# Mutating a minibinder against mosquito pyroglutamyl-peptidase I

The target is pyroglutamyl-peptidase I from Culicidae, the mosquitoes: MPEKIIIVTGFGPFAGHEERNASWEAVKLLPDVFHFRKDAYQLRKYQVPVIYEEVNRILPQIWNQNPDLVVHVGVNGTINTINLEHFSYTFGYSKPDFAQHYLPSDKITLNGKHANEKECAMLKTNLNVERLVKELNLETNVACCCSTNVGNYLCGYIYVKSLDVNQDRTLFVHVPEVNEPYTSEQTMTTIYNVIGKCLEQLAAEHKLS

The starting binder has 76 residues: MSEEAYEKFKEFLKKKLREFLKEHEGEPDEEFKFMAMKALSQLAQQENYFLSFEEAEDIYDEVVDEWRRRRRRRRR

Co-folded model of the target and the binder:
């Protein structure tokens, strides 16, 4: 039987977060096995350096595993809720990464399902973000919000590149700073529930084998 | 998890819910139900099992029906 795989990424240190990154502090706490109904998923966790070429290197390794779900997690120091991002931009990546490297162009090259489309300003997840947020807010103790503000830096970059591979199985979650207001364990528990709710949506649409 | 492991896990959750009911004063209301279901989900997470809302509700309803029948018998 092929392995059933969930992939979750967090980011490593960067400017303003040199000691730790709240996204990785939460992601690293997730279990290695995730039980959903009668299935046992392997939950594989990756810490991604805030470097464009590291994203470019890691994403093929991730998607070649044929995961049922990929959740990217990043820190946003300006929020106090767990934010689920609707979409990412195909342009605007003009800032240097943490290694001071630039992309050759601020627009990304689309290679997945959209390779032959006209210019596409954004790619959105096909997961129902409004329903996820509604259910999480009813069923957990951590405040969640929908967001259309993933930004034009490494969070936006990794999200749009994965959406280009598979819009059905990709989600981005922005988390606040550690203890402002949630502990890393509270944030991890919310990501855990995000995963379960995403799998429920995929199951309901007959996208899990 | 195996079917046998799942059944043992389900019985563990029922046992914990029975403990919650013993500590609760009076007839369970909707607020108690919601809190109990969240507690069941938190317990399931400790075993790396995602307990759906429907699964939690089914377990809750079964145990509460059982508890109500026992209270009726004791009052006689």
């Amino acid at each position: 039987m092929p392995e059933k795989i969930i992939i979750v990424t967090g980011f490593g240190p960067f400017a303003g977060h040199e000691e730790r990154n709240a996204s990785w502090e939460a992601v690293k706490l997730l279990p290695d096995v995730f039980h959903f109904r009668k299935d046992a998923y392997q939950l594989r966790k990756y810490q991604v350096p805030v470097i464009y070429e590291e994203v470019n290197r890691i994403l093929p390794q991730i998607w070649n595993q044929n995961p049922d779900l990929v959740v990217h997690v990043g820190v946003n120091g300006t929020i106090n809720t767990i934010n689920l991002e609707h979409f990412s931009y195909t342009f605007g990546y003009s800032k240097p990464d943490f290694a001071q490297h630039y992309l050759p162009s601020d627009k990304i090259t689309l290679n997945g399902k959209h390779a032959n489309e006209k210019e596409c300003a954004m790619l959105k997840t096909n997961l129902n973000v409004e329903r996820l947020v509604k259910e999480l807010n009813l069923e957990t103790n951590v405040a969640c919000c929908c967001s259309t503000n993933v930004g034009n830096y490494l969070c936006g970059y990794i999200y749009v590149k994965s959406l280009d591979v598979n819009q059905d199985r990709t989600l981005f979650v922005h988390v606040p700073e550690v203890n402002e207001p949630y502990t890393s364990e509270q944030t991890m528990t919310t990501i855990y529930n995000v995963i379960g709710k995403c799998l429920e949506q995929l199951a309901a649409e007959h996208k899990l084998s | 998890m195996s079917e046998e492991a799942y059944e043992k896990f389900k019985e563990f959750l029922k046992k914990k819910l029975r403990e919650f009911l013993k500590e609760h004063e009076g007839e369970p209301d909707e607020e108690f139900k919601f809190m109990a279901m969240k507690a069941l989900s938190q317990l399931a997470q400790q075993e790396n099992y995602f307990l759906s809302f429907e699964e939690a509700e089914d377990i809750y309803d079964e145990v509460v029906d059982e508890w109500r029948r026992r209270r009726r018998r004791r009052r006689r």

The site on the target includes a strand from V33 to F36, a helical face from M188 to E200, and a helix end and loop from N137 to N141. The binder's loop residues N48, Y49 and F50 lie along the strand, with F50 also reaching the helical face. From binder helix 2, K38 and Q45 hydrogen-bond to target N141 and T189 respectively, while F53 in helix 3 rests on target E139.

Every structure and outcome here is a computed prediction, plausible but untested by experiment. Each design is made from, and compared with, the best one so far, called the incumbent.

1. What does N48D do in the binder's loop? It is predicted to destabilize the complex, so the starting design remains the incumbent. Like asparagine, aspartate sits against target P31 and keeps the backbone hydrogen bond with target H35, but binder Q45 stops packing against target T189. The local contacts offer no explanation, though the added negative charge may be unwelcome here.

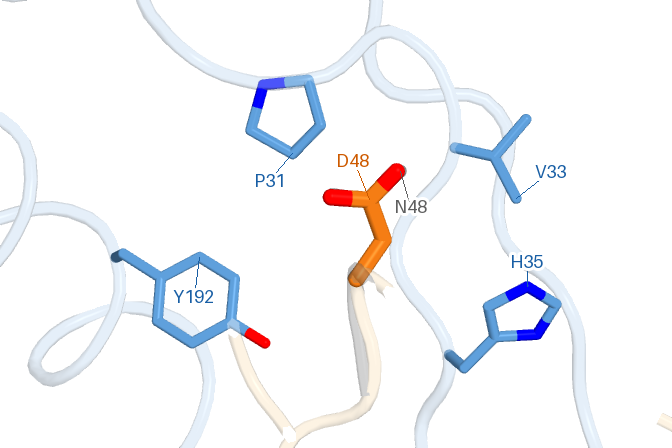
N48D, with the old side chain in gray, the new one in orange, and target P31, V33, H35 and Y192 in blue. These views use one predicted model apiece and draw its polar contacts as dashes; only those that persist from model to model count as bonds in the text.

2. How does A44L in helix 2 fare? It is far inferior by the score and is dropped. The alanine only grazes target Y192, and with leucine the binder can no longer be placed reliably. The position may lack room for a larger side chain.

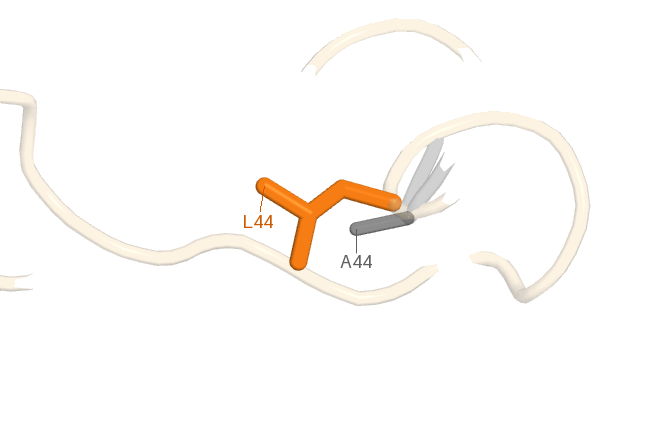
A44L, with no target residue near enough to be drawn.

3. What about Q45A, one residue along? This mutation is predicted to destabilize the complex and is not kept. Glutamine hydrogen-bonds to target T189 and lies against both T189 and Y192, whereas the alanine design has no dependable binding geometry. A methyl group cannot make that hydrogen bond and is probably too short to supply the packing.

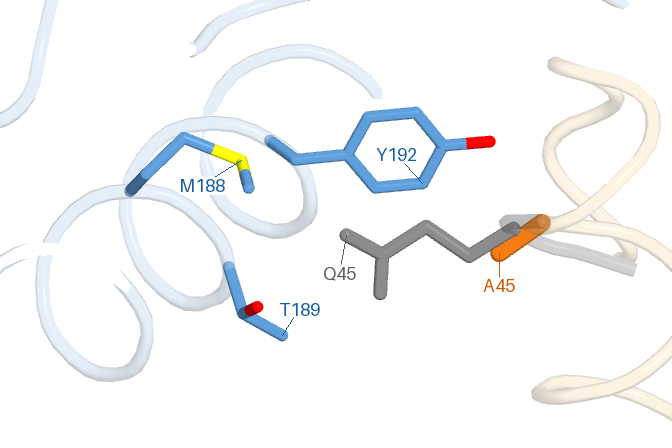
Q45A beside target M188, T189 and Y192.

4. What happens with N48L in the loop? The design is far inferior to the incumbent by the score. Asparagine contacts target P31 and the H35 backbone, but leucine leaves the binder's placement uncertain. Since aspartate preserves those contacts, the loop may need a short polar residue.

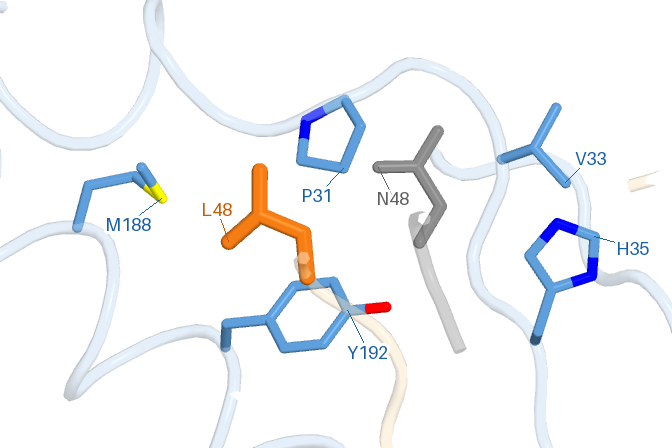
N48L among target P31, V33, H35, M188 and Y192.

5. How does Q42I in helix 2 compare? It is superior by the score and becomes the incumbent. Glutamine only brushes target N141, and isoleucine makes no lasting contact with the target, so the contacts do not explain the gain. The effect may lie within the binder itself.

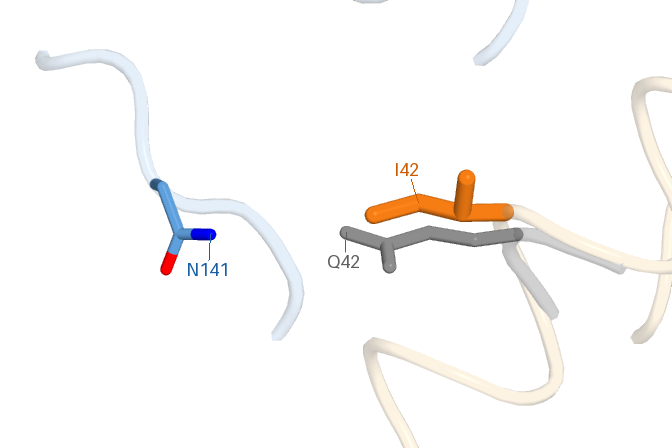
Q42I with target N141.

6. What does an aromatic ring in the loop, N48F, do? It is predicted to destabilize the complex greatly and is discarded. Where asparagine sits against target P31 and pairs with the H35 backbone, phenylalanine gives no trustworthy bound arrangement. As with leucine, hydrophobic bulk seems a poor match for this position.

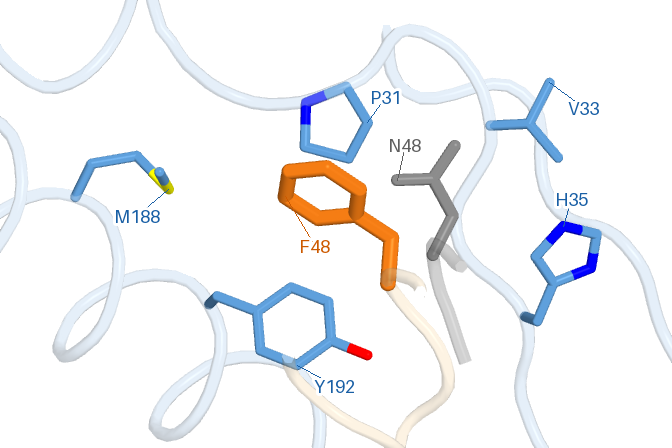
N48F among target P31, V33, H35, M188 and Y192.

7. What comes of S2L, near the binder's N terminus? The design is inferior by the score, so serine stays. Serine has no consistent partner on the target, while leucine lightly touches target K38 and A40. Binder E3 and Y6 also gain contact with target K38, and Y6 with target R37, but the binder's own K38 loses its packing on target T140. Extra contacts at the periphery do not guarantee a better design.

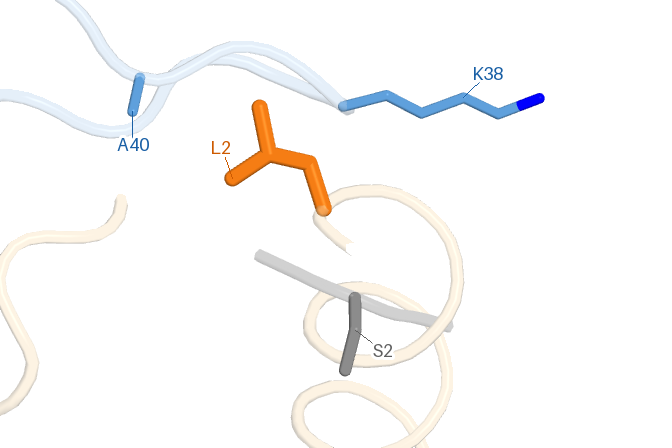
S2L near target K38 and A40.

8. How does the loop respond to F50M? The mutation is predicted to destabilize the complex severely and is rejected. Phenylalanine fits between target F34 and F36 on the strand and N193, G196, K197 and E200 on the helix, while its backbone hydrogen-bonds to target H35 and Y192. With methionine, the binding mode becomes uncertain. A flexible chain, although hydrophobic, probably cannot fill this space as a broad, rigid ring does.

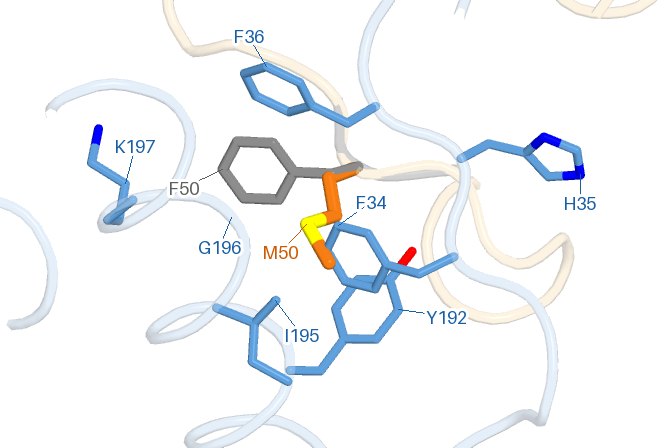
F50M laid onto the earlier design's pose, with target residues including F34, F36, Y192, G196 and K197.

9. What is the effect of F53W in helix 3? It is predicted to stabilize the complex and joins Q42I in the incumbent. Phenylalanine rests on target E139, and tryptophan extends that contact to L138. The larger ring system plausibly covers more nonpolar surface at the end of this target helix.

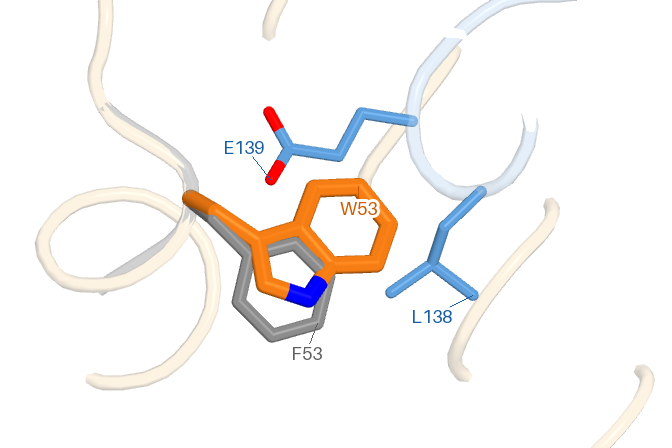
F53W beside target L138 and E139.

10. What follows from Y49F, which removes a hydroxyl from the loop? The result is inferior by the score, and tyrosine is retained. Both rings lie against target H35, and both backbones hydrogen-bond to target Y192. Elsewhere, binder F50 loses its backbone bond to Y192 and its contact with target N193, while binder N48 gains a backbone bond to Y192. Binder S2 and Y6 also pick up target K38 and R37 respectively. The disturbance around F50 may outweigh these gains.

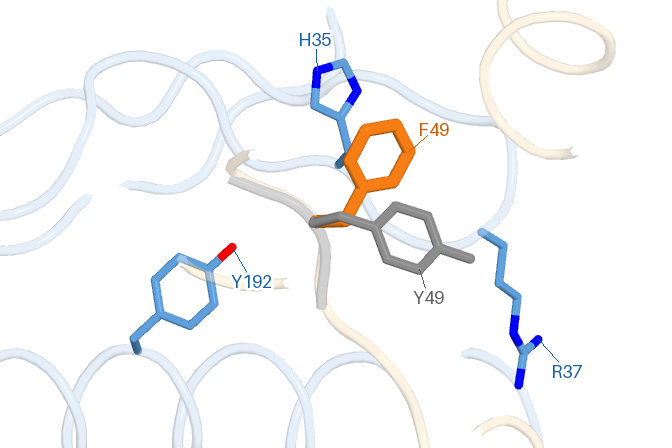
Y49F with target H35, R37 and Y192.

11. How does a β-branched side chain in the loop, N48I, fare? By the score it is far inferior, leaving the incumbent unchanged. Asparagine's contacts with target P31 and H35 give way to an unreliable placement, as with leucine and phenylalanine. Asparagine and aspartate readily adopt turn conformations that these residues disfavor, which could explain why only they hold the pose.

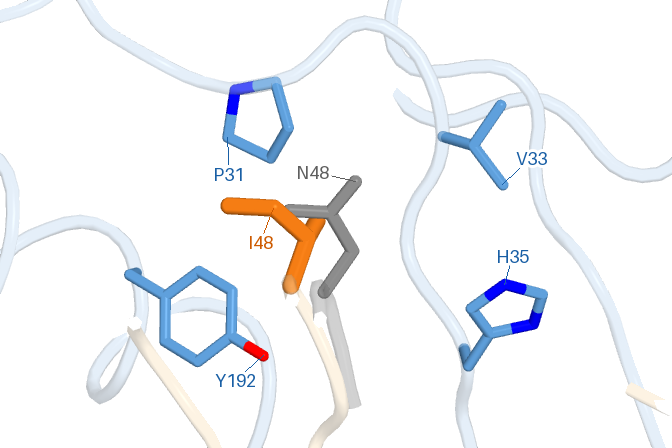
N48I laid onto the earlier design's pose, with target P31, V33, H35 and Y192.

12. What does W53L do in helix 3? It is predicted to destabilize the complex greatly, so tryptophan stays. Leucine still meets target E139 but no longer reaches L138. Packing also disappears between binder F34 and target L138, binder K38 and target E139, and binder Q45 and target T189, although binder M1 gains target H35. The large ring may help seat the surrounding interface.

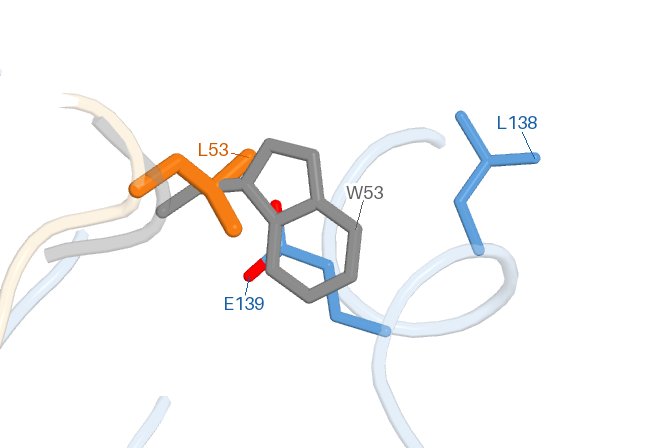
W53L beside target L138 and E139.

13. What happens when helix 2 carries K38Q+Q45F? The pair is far inferior by the score, and neither mutation is kept. Binder Q38 trades lysine's packing on target E139 and hydrogen bond to N141 for a bond to the E139 backbone. Binder F45 lies against target M188 and Y192 but gives up glutamine's bond to T189. Binder F34 shifts from target L138 to E139, and binder F50 gains target Y192 while losing N193 and K197. The lost polar contacts may matter, but the cost cannot be assigned to either mutation alone.

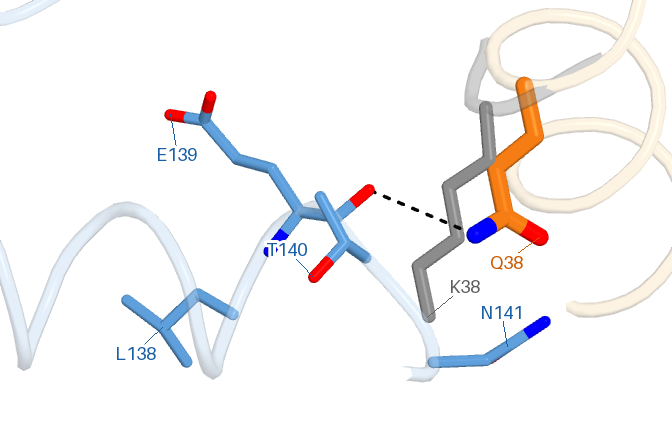
K38Q with target L138, E139, T140 and N141.

14. What happens when helix 2 carries F34I+K38R? Together they are predicted to stabilize the complex, and both enter the incumbent. Binder I34 only skims target L138, against which phenylalanine packs. Binder R38 keeps lysine's contacts with target E139 and N141, adds packing on T140, and hydrogen-bonds to the backbones of N137, L138 and T140. Its guanidinium group suits the carbonyls exposed at a helix end, a plausible source of the gain, though the pairing leaves each mutation's share unknown.

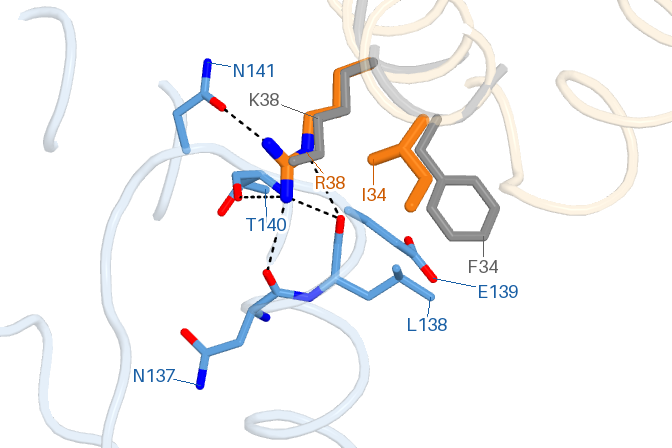
F34I+K38R with target N137, L138, E139, T140 and N141.

15. How does R38H in helix 2 compare? It is far inferior by the score, and arginine remains. Histidine retains the packing on target E139 and the bond to N141, but loses the backbone hydrogen bonds and the contact with T140. Because binder I34 is unchanged, this supports a role for arginine's reach and hydrogen-bond donors.

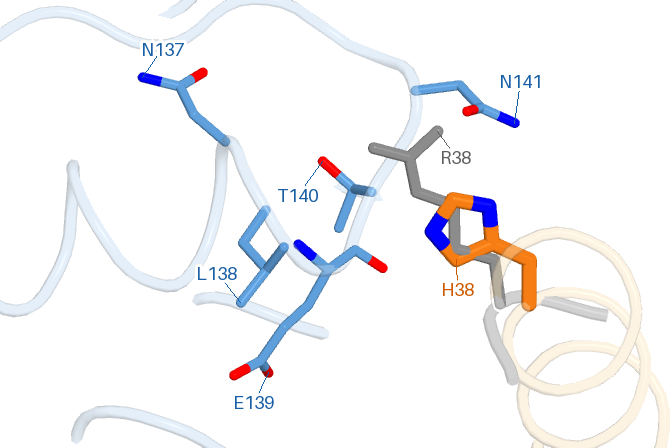
R38H with target N137, L138, E139, T140 and N141.

The best design overall carries F34I+K38R+Q42I+F53W. It is far superior to the start by the score, and its interface is predicted with confidence.

Its sequence is: MSEEAYEKFKEFLKKKLREFLKEHEGEPDEEFKIMAMRALSILAQQENYFLSWEEAEDIYDEVVDEWRRRRRRRRR

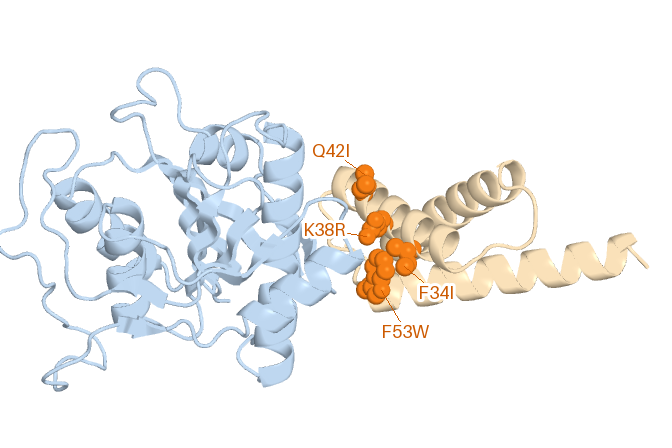
The final complex, with the target in pale blue, the binder in pale orange and the side chains of F34I+K38R+Q42I+F53W as orange spheres.

For this target, the predictions favor a binder loop that pairs with the backbone of target H35 and sets a phenylalanine, F50, between the strand and the helical face. That loop does best with asparagine at 48 and tyrosine at 49, alongside a glutamine at 45 that reaches target T189 and Y192. At the target's N137 to N141 patch, they favor arginine at binder position 38 to bond with the backbone, and tryptophan at 53 to cover target L138 and E139. Binder I34 and I42 belong to the best design but make little or no target contact.

The predictions argue against hydrophobic bulk at binder positions 44 and 48, methionine at 50, leucine at 53 and histidine at 38. Aspartate at 48, alanine at 45, phenylalanine at 49 and leucine at 2 carry smaller predicted costs but are also best avoided.